Reshaping an antibody against a bacterial RNA-binding protein

The target is an RNA-binding protein, or possibly one domain of it, from the Terrabacteria group. The site is mostly helical, with nonpolar side chains set among charged ones. The binder is an antibody Fv, with VH and VL each numbered sequentially.

Target: MDKLGKILPQVLRRQPGGGRLLGTQVAVAFRSIIGAEPARLCDEVELRSGTLLVTTSSPALAHQLRLDAETIVERLNGLDLGRRVRALRVRIGRSTVVD

Starting binder: VH: EVQLVESGGGVVQPGRSLRLSCAASGFTFSSYAMHWVRQAPGKGLEWVAVIWSDGSNKYYADSVKGRFTISRDNSKSTLYLQMNNLRAEDTAVYYCARDKSEGVNPLAASPIVLDYWGQGTLVTVSS VL: QSVLTQPPSVSAAPGQKVTISCSGSSSNIFLGTVSWYQQLPGTAPKLLIYDNNKRPSGIPDRFSGSKSGTSATLGITGLQTGDEADYYCGTNPFFSYIYVFGGGTKLTVL

Structure prediction before any mutation:
Amino acid sequence: MDKLGKILPQVLRRQPGGGRLLGTQVAVAFRSIIGAEPARLCDEVELRSGTLLVTTSSPALAHQLRLDAETIVERLNGLDLGRRVRALRVRIGRSTVVD
Amino acid sequence: EVQLVESGGGVVQPGRSLRLSCAASGFTFSSYAMHWVRQAPGKGLEWVAVIWSDGSNKYYADSVKGRFTISRDNSKSTLYLQMNNLRAEDTAVYYCARDKSEGVNPLAASPIVLDYWGQGTLVTVSS
Amino acid sequence: QSVLTQPPSVSAAPGQKVTISCSGSSSNIFLGTVSWYQQLPGTAPKLLIYDNNKRPSGIPDRFSGSKSGTSATLGITGLQTGDEADYYCGTNPFFSYIYVFGGGTKLTVL
Repeated sequence: MDKLGKILPQVLRRQPGGGRLLGTQVAVAFRSIIGAEPARLCDEVELRSGTLLVTTSSPALAHQLRLDAETIVERLNGLDLGRRVRALRVRIGRSTVVD
Repeated sequence: EVQLVESGGGVVQPGRSLRLSCAASGFTFSSYAMHWVRQAPGKGLEWVAVIWSDGSNKYYADSVKGRFTISRDNSKSTLYLQMNNLRAEDTAVYYCARDKSEGVNPLAASPIVLDYWGQGTLVTVSS
Repeated sequence: QSVLTQPPSVSAAPGQKVTISCSGSSSNIFLGTVSWYQQLPGTAPKLLIYDNNKRPSGIPDRFSGSKSGTSATLGITGLQTGDEADYYCGTNPFFSYIYVFGGGTKLTVL
């Protein structure tokens, strides 16, 4: 098994959608590369104008994401998902979206 | 049946080199990341290195960086550890271990889980 | 020195329950994924618990795992003399490619 490569990128790359679908694919890839436990702490993940914005209520996760931000961006861009990520930004707070 | 068999251990003097092998069978070797883990006599487990399934990425414990090289030959289903400039503190039983990946959600990162281990091969570094 | 701290030893009588703790940090336990390994005397380690609380096929349900904050716990009920072994927690820290073991706990069944 390729730890981060073969299954996830192939699934994501086969989506023929427009920019909206590609932005969603970047958010899915982000959740995948940081792992299931941290991904559950991400209340929102959205790609806006090349900035991947992550909202979390966990100060521990926010700290770690900020430490690793450059490497995370490099890894996301290495997946060749059709959208380039310029930056990762983290906001500490609860999601304001109510379903 | 998954099997991992290490070989190549022995007694060597400090500063010398050894190459360990791990022969894999009972699974598709080229689909799995592989690890080396060591255990000094009477001590706990120490992770040594990992290599990705296609050999593209390799990572090492700080204690062995620059001295040890992990590699694999997928056509021979064999994992290797080249150990150079051996020191007394490298004395240990060396295990190869398989990284559990199959059955994990394909959209999530696979955590490292060492699900199958070999019997180990003893390396003794003494003068 | 291990970044994951386990008690060096624990003991209990046959039939009783024991827990083994593994204390770490936000990066290696809270945000990481915990596994447990059993090493019977003179043998190689064997996977006992993965993904914090899951058992591989063949591991009886008297072995359990849990995680709270920066600590993980292995629980063993209905102790048997055959459970006498060394037990190790292991983690893959947040966004890293390395692996870390605890120092190990020797379980004695008296």

Every structure here is modelled and every binding effect is predicted by scoring those models, not measured. Each step makes one or more swaps in the parent, the best design so far, and is compared with it.

Problem 1. What happens with VH W52L in CDR-H2, plus S110E and P111Q in CDR-H3?

Solution. The predicted effect is negative, so the parent stays. VH Trp52 lies against target Lys3 and Leu4 in the parent, while Ser110 and Pro111 make no lasting contact. The variant cannot be placed reliably, and no single swap can be blamed.

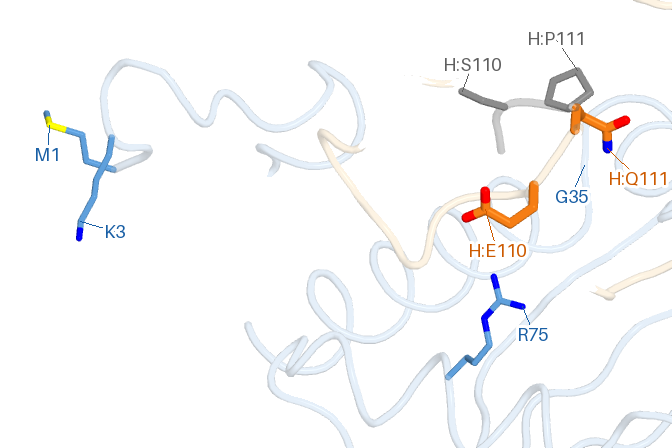
VH S110E and P111Q with target Met1, Lys3, Gly35 and Arg75, showing old side chains in gray, new ones in orange and target residues in blue. In every panel, a dashed line is a polar contact in that particular model; the discussion ignores those that don't recur across predictions.

Problem 2. How do VH Y32W (CDR-H1), VH A109Q (CDR-H3) and VL F94K (CDR-L3) fare together?

Solution. The predicted effect is strongly negative, and they are dropped. The parent's VH Tyr32 has no steady contact, but Ala109 touches target Ile33 and forms a backbone hydrogen bond with Ser32. VL Phe94 nestles among target Ile34, Pro38, Leu61, Gln64 and Leu65. Burying a lysine there is plausibly costly, though no dependable pose emerges to show it.

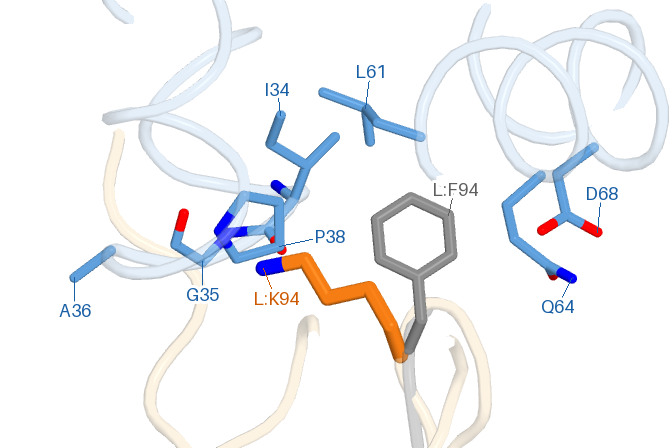
VL F94K laid onto the parent's pose, near target Ile34, Pro38, Leu61 and Gln64.

Problem 3. What follows from VH S101Q and P106L in CDR-H3, with VL Y97E in CDR-L3?

Solution. The predicted effect is about neutral, and the parent is retained. VL Tyr97 packs against and hydrogen-bonds to target Arg75; glutamate forms a salt bridge instead. As the pose shifts, VH Leu106 reaches target Ile7, where proline had no stable contact, while VH position 101 stays uninvolved. New contacts need not add up to a gain.

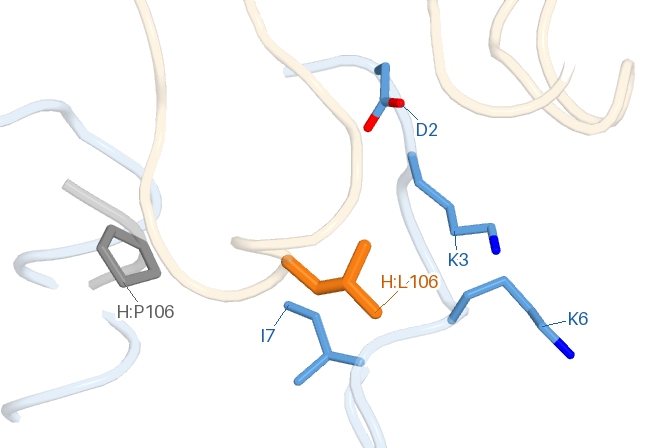
VH P106L near target Lys3, Lys6 and Ile7, with the old binder laid onto the new pose.

Problem 4. What do VH W52L, VH A109T and VL L31F (CDR-L1) do?

Solution. A large negative effect is predicted, and none is kept. The swaps alter VH contacts with target Lys3, Leu4, Ser32 and Ile33, and VL Leu31's packing against target Leu61 and Gln64. A branched threonine or bulkier phenylalanine might crowd its neighbours, but the pose is too uncertain to tell.

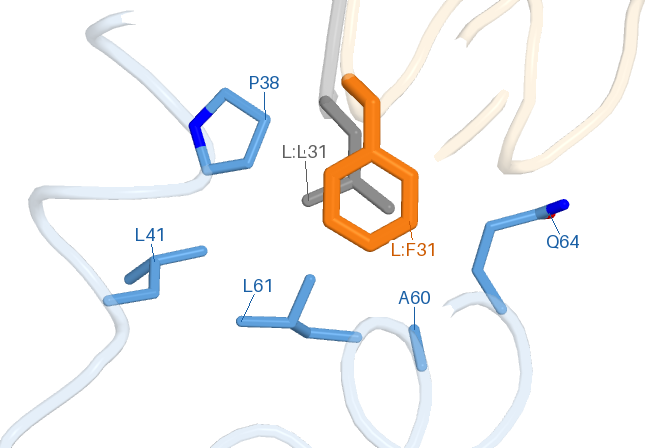
VL L31F beside target Pro38, Leu41, Leu61 and Gln64.

Problem 5. How does the design respond to VH N105F and A108F in CDR-H3, with VL F95L in CDR-L3?

Solution. The predicted effect is positive, and this becomes the parent. The pose shifts, and VH Phe105 meets target Ile7, where asparagine had no steady partner. VH Ala108 only grazed target Ser32, whereas Phe108 covers Arg31, Gly35, Ala36 and Ala39. VL Leu95 keeps target Ile33, Asp68 and Ile72, trades Thr71 for Ile34, and replaces packing on Arg75 with a backbone hydrogen bond. Extra nonpolar burial probably helps, but the credit cannot be divided.

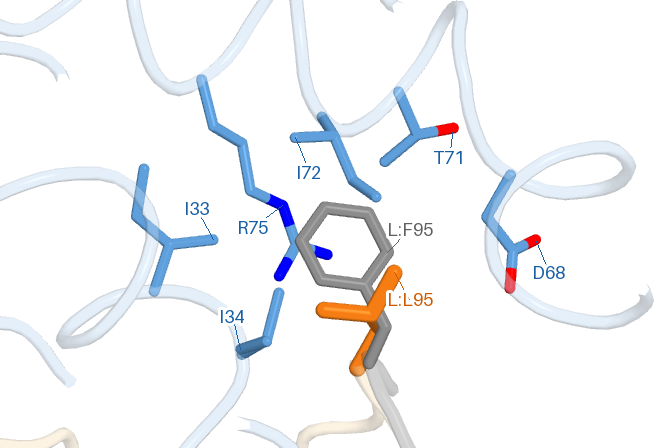
VL F95L among target Ile33, Ile34, Asp68, Ile72 and Arg75.

Problem 6. What comes of VH S31W (CDR-H1), VH S56W (CDR-H2) and VL Y97D?

Solution. The predicted effect is sharply negative, so the parent stands. VH position 31 gains a backbone hydrogen bond to target Lys3, while position 56 loses its faint touch on Asp2. VL Asp97 scarcely reaches target Arg75, which tyrosine held. Since glutamate bridged to that arginine in step 3, aspartate may simply be too short, although the tryptophans could also contribute.

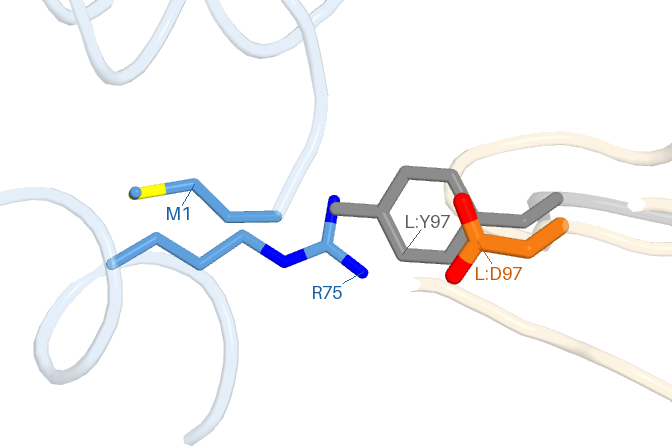
VL Y97D with target Met1 and Arg75.

Problem 7. What does VL F94L do alone?

Solution. Its predicted effect is strongly negative, and Phe94 stays. The ring touches target Ile34, Pro38 and Gln64, but leucine retains only Gln64. The pose moves, and VH Leu107 loses a backbone hydrogen bond to target Ser32. Being nonpolar is apparently insufficient here; the hollow seems to need the ring's breadth.

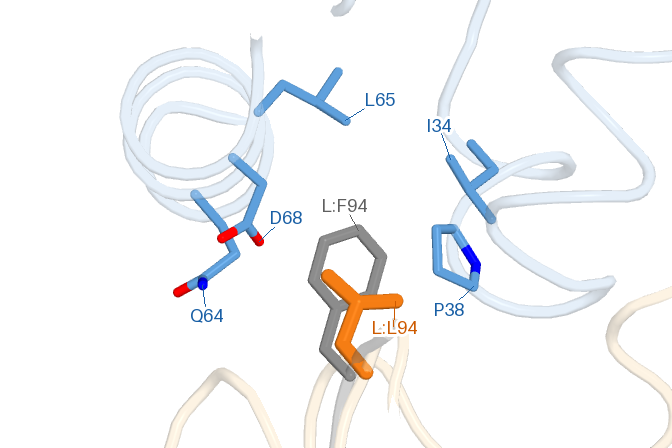
VL F94L near target Ile34, Pro38 and Gln64.

Problem 8. What does VH W52L do alone?

Solution. The predicted effect is positive, and the swap joins the parent. Trp52 by now rests on target Met1 and Asp2, while leucine makes no lasting contact. In the shifted pose, VH Leu107 gives up its bond to target Ser32 but gains Gly78 and Leu79, and VH Phe108 leaves target Arg31 and Ala36 and gains Leu12. Removing bulk may let CDR-H3 settle onto more nonpolar surface. Steps 1 and 4 included this swap, but with other swaps and an earlier parent.

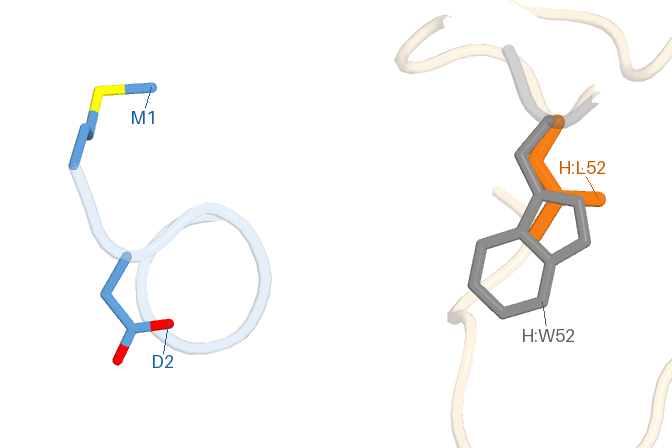
VH W52L beside target Met1 and Asp2.

Problem 9. What is the result of VH P106I, VH F108Y and VL L95G?

Solution. The prediction is a large negative effect, leaving the parent unchanged. VH Pro106 only brushes target Leu4, but Phe108 now sits against target Pro9, Leu12, Ser32, Ile33 and Leu79. Tyrosine brings a hydroxyl to that largely oily patch, and glycine removes the VL side chain that meets target Ile33 and Ile72. Either could hurt; no trustworthy pose is obtained.

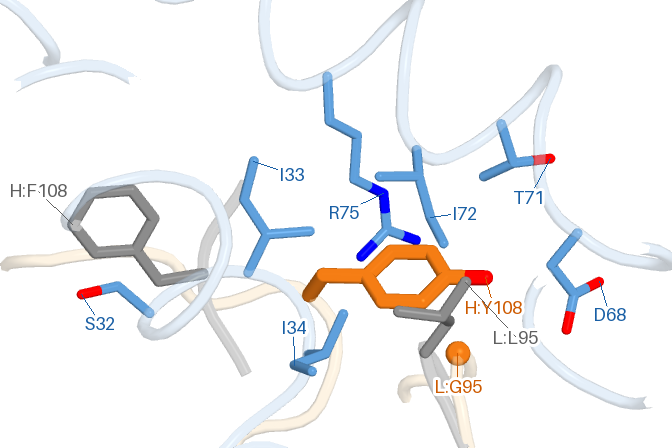
VH F108Y and VL L95G laid onto the parent's pose, near target Ser32, Ile33, Ile72 and Arg75.

Problem 10. How does VL S27L in CDR-L1 fare?

Solution. The predicted effect is strongly negative, so serine remains. Leucine packs against target Gln64, which serine only skims, but VL Phe94 loses target Asp68 and VL Leu95 loses Thr71. Bulk at the edge may disturb CDR-L3, though these small changes hardly explain so large a drop.

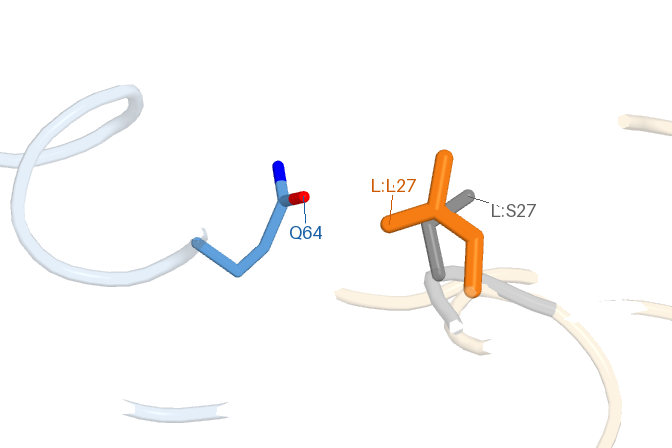
VL S27L next to target Gln64.

Problem 11. What about VL L31F and G32N in CDR-L1, with VL L95F?

Solution. Together they have a large negative predicted effect and are discarded. In the parent, VL Leu31 fits against target Pro38, Leu61 and Gln64, Gly32 grazes target Glu37, and Leu95 lies by target Ile33 and Ile72. Every swap adds volume, so crowding is possible, but the variant has no reliable placement. Phe95 did fit in the starting design.

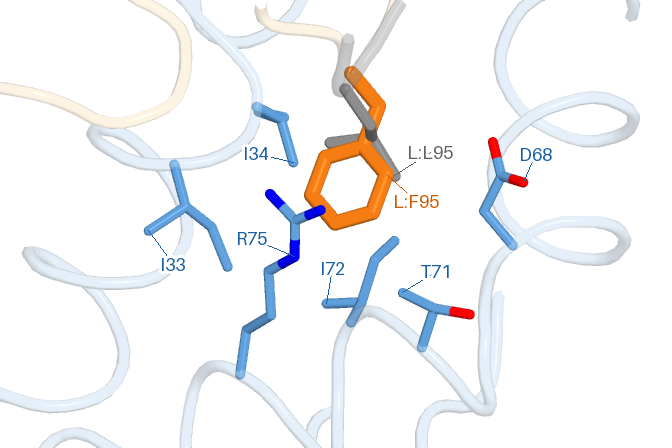
VL L95F among target Ile33, Ile34, Ile72 and Arg75.

Problem 12. What does VL L31F do by itself?

Solution. The predicted effect is negative, and Leu31 is kept. Phenylalanine preserves leucine's contacts and adds target Ala60. However, VL Thr33 loses its packing on target Glu37, VL Lys67 loses its salt bridge to it, and VL Leu95 leaves target Thr71. The larger ring seems to win local contact at its neighbours' expense.

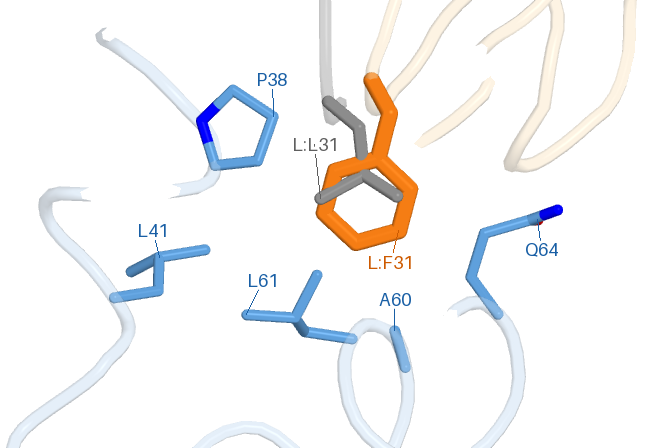
VL L31F with target Pro38, Ala60, Leu61 and Gln64.

Problem 13. How does VL F30N in CDR-L1 compare with the parent?

Solution. Here the predicted effect is negative, so Phe30 stays. Its ring covers target Leu41 and Ala60, whereas asparagine just grazes Ala60, and VL Leu31 also loses target Pro38. A small polar group probably leaves this nonpolar patch exposed.

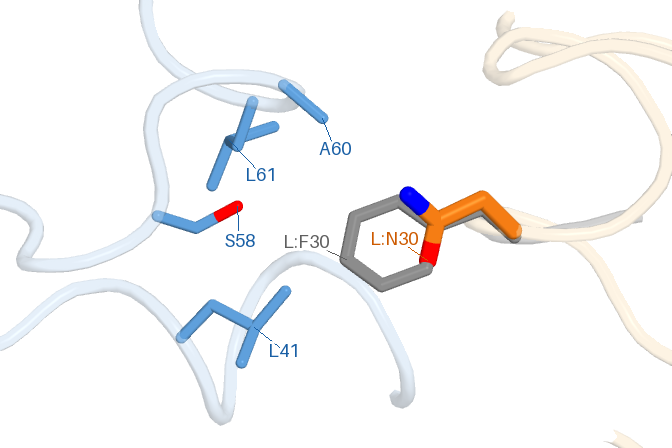
VL F30N near target Leu41, Ala60 and Leu61.

Problem 14. What happens with VL L95D?

Solution. The predicted effect is heavily negative, and the parent holds. Leucine sits against target Ile33, Asp68, Thr71 and Ile72. No convincing pose is found for aspartate, which would presumably bury a charge among isoleucines and repel Asp68, despite the nearby Arg75.

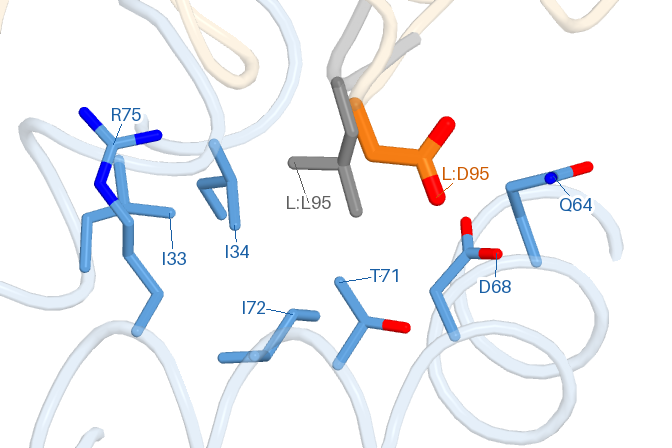
VL L95D among target Ile33, Asp68, Ile72 and Arg75.

Problem 15. What do VH E102K and L107M in CDR-H3 do with VL G32V?

Solution. The predicted effect is positive, and all three are adopted. VH Met107 keeps target Gly78 and Leu79 and exchanges Leu4 for Arg75, perhaps because its flexible chain can lie along the arginine's. VH position 102 has no steady contact before or after, and VL Val32, like glycine, only brushes target Glu37. VH Phe108 loses target Leu12, and VL Leu95 loses Thr71. The contacts do not single out a cause.

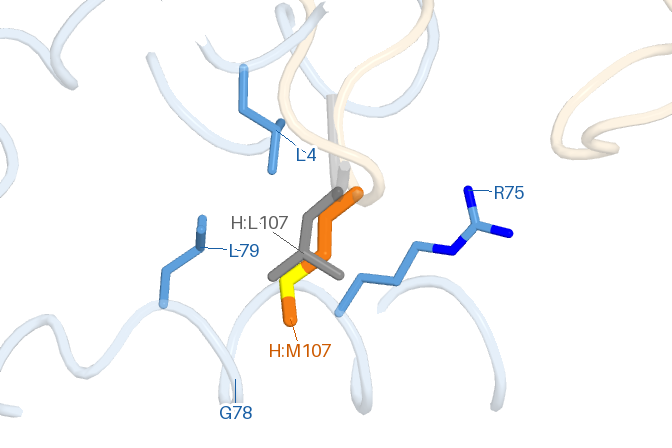
VH L107M with target Leu4, Arg75, Gly78 and Leu79.

That design is the best overall, with a confidently modelled interface and a large positive predicted effect relative to the start. It carries VH W52L, E102K, N105F, L107M and A108F, and VL G32V and F95L.

Final binder: VH: EVQLVESGGGVVQPGRSLRLSCAASGFTFSSYAMHWVRQAPGKGLEWVAVILSDGSNKYYADSVKGRFTISRDNSKSTLYLQMNNLRAEDTAVYYCARDKSKGVFPMFASPIVLDYWGQGTLVTVSS VL: QSVLTQPPSVSAAPGQKVTISCSGSSSNIFLVTVSWYQQLPGTAPKLLIYDNNKRPSGIPDRFSGSKSGTSATLGITGLQTGDEADYYCGTNPFLSYIYVFGGGTKLTVL

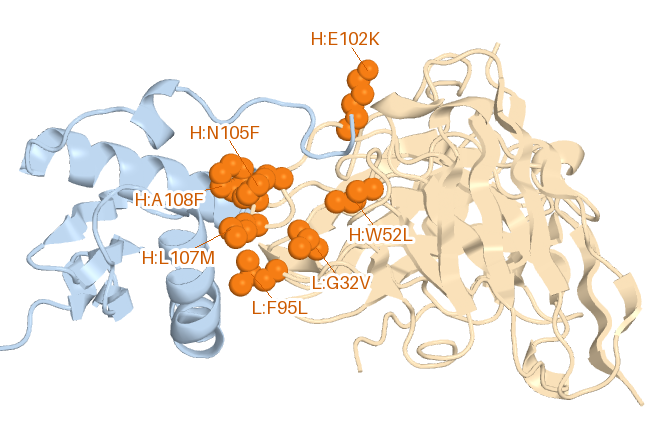
The final complex, with the target pale blue, the binder pale orange and side chains that differ from the start as orange spheres.

The predictions favor nonpolar side chains sized to each patch. In VL, that means phenylalanine at 30 over target Leu41 and Ala60, leucine at 31 against Pro38 and Leu61, phenylalanine at 94 against Ile34, Pro38 and Gln64, and a nonpolar residue such as leucine at 95 by Ile33 and Ile72. In VH, they favor leucine over tryptophan at 52. They also support a nonpolar CDR-H3, with Phe105 on target Leu4, Met107 on Gly78 and Leu79, and Phe108 on Ile33 and Leu79, though these were never tested singly.

Polar contacts complete the favored interface: VL Asn52 and framework Lys67 hold target Glu37, VL Tyr97 and the Leu95 backbone bond to Arg75, and the VH Ala109 backbone pairs with Ser32. The predictions argue against extra bulk at VL 27 or 31, a smaller side chain at VL 30 or 94, and a negative charge at VL 95.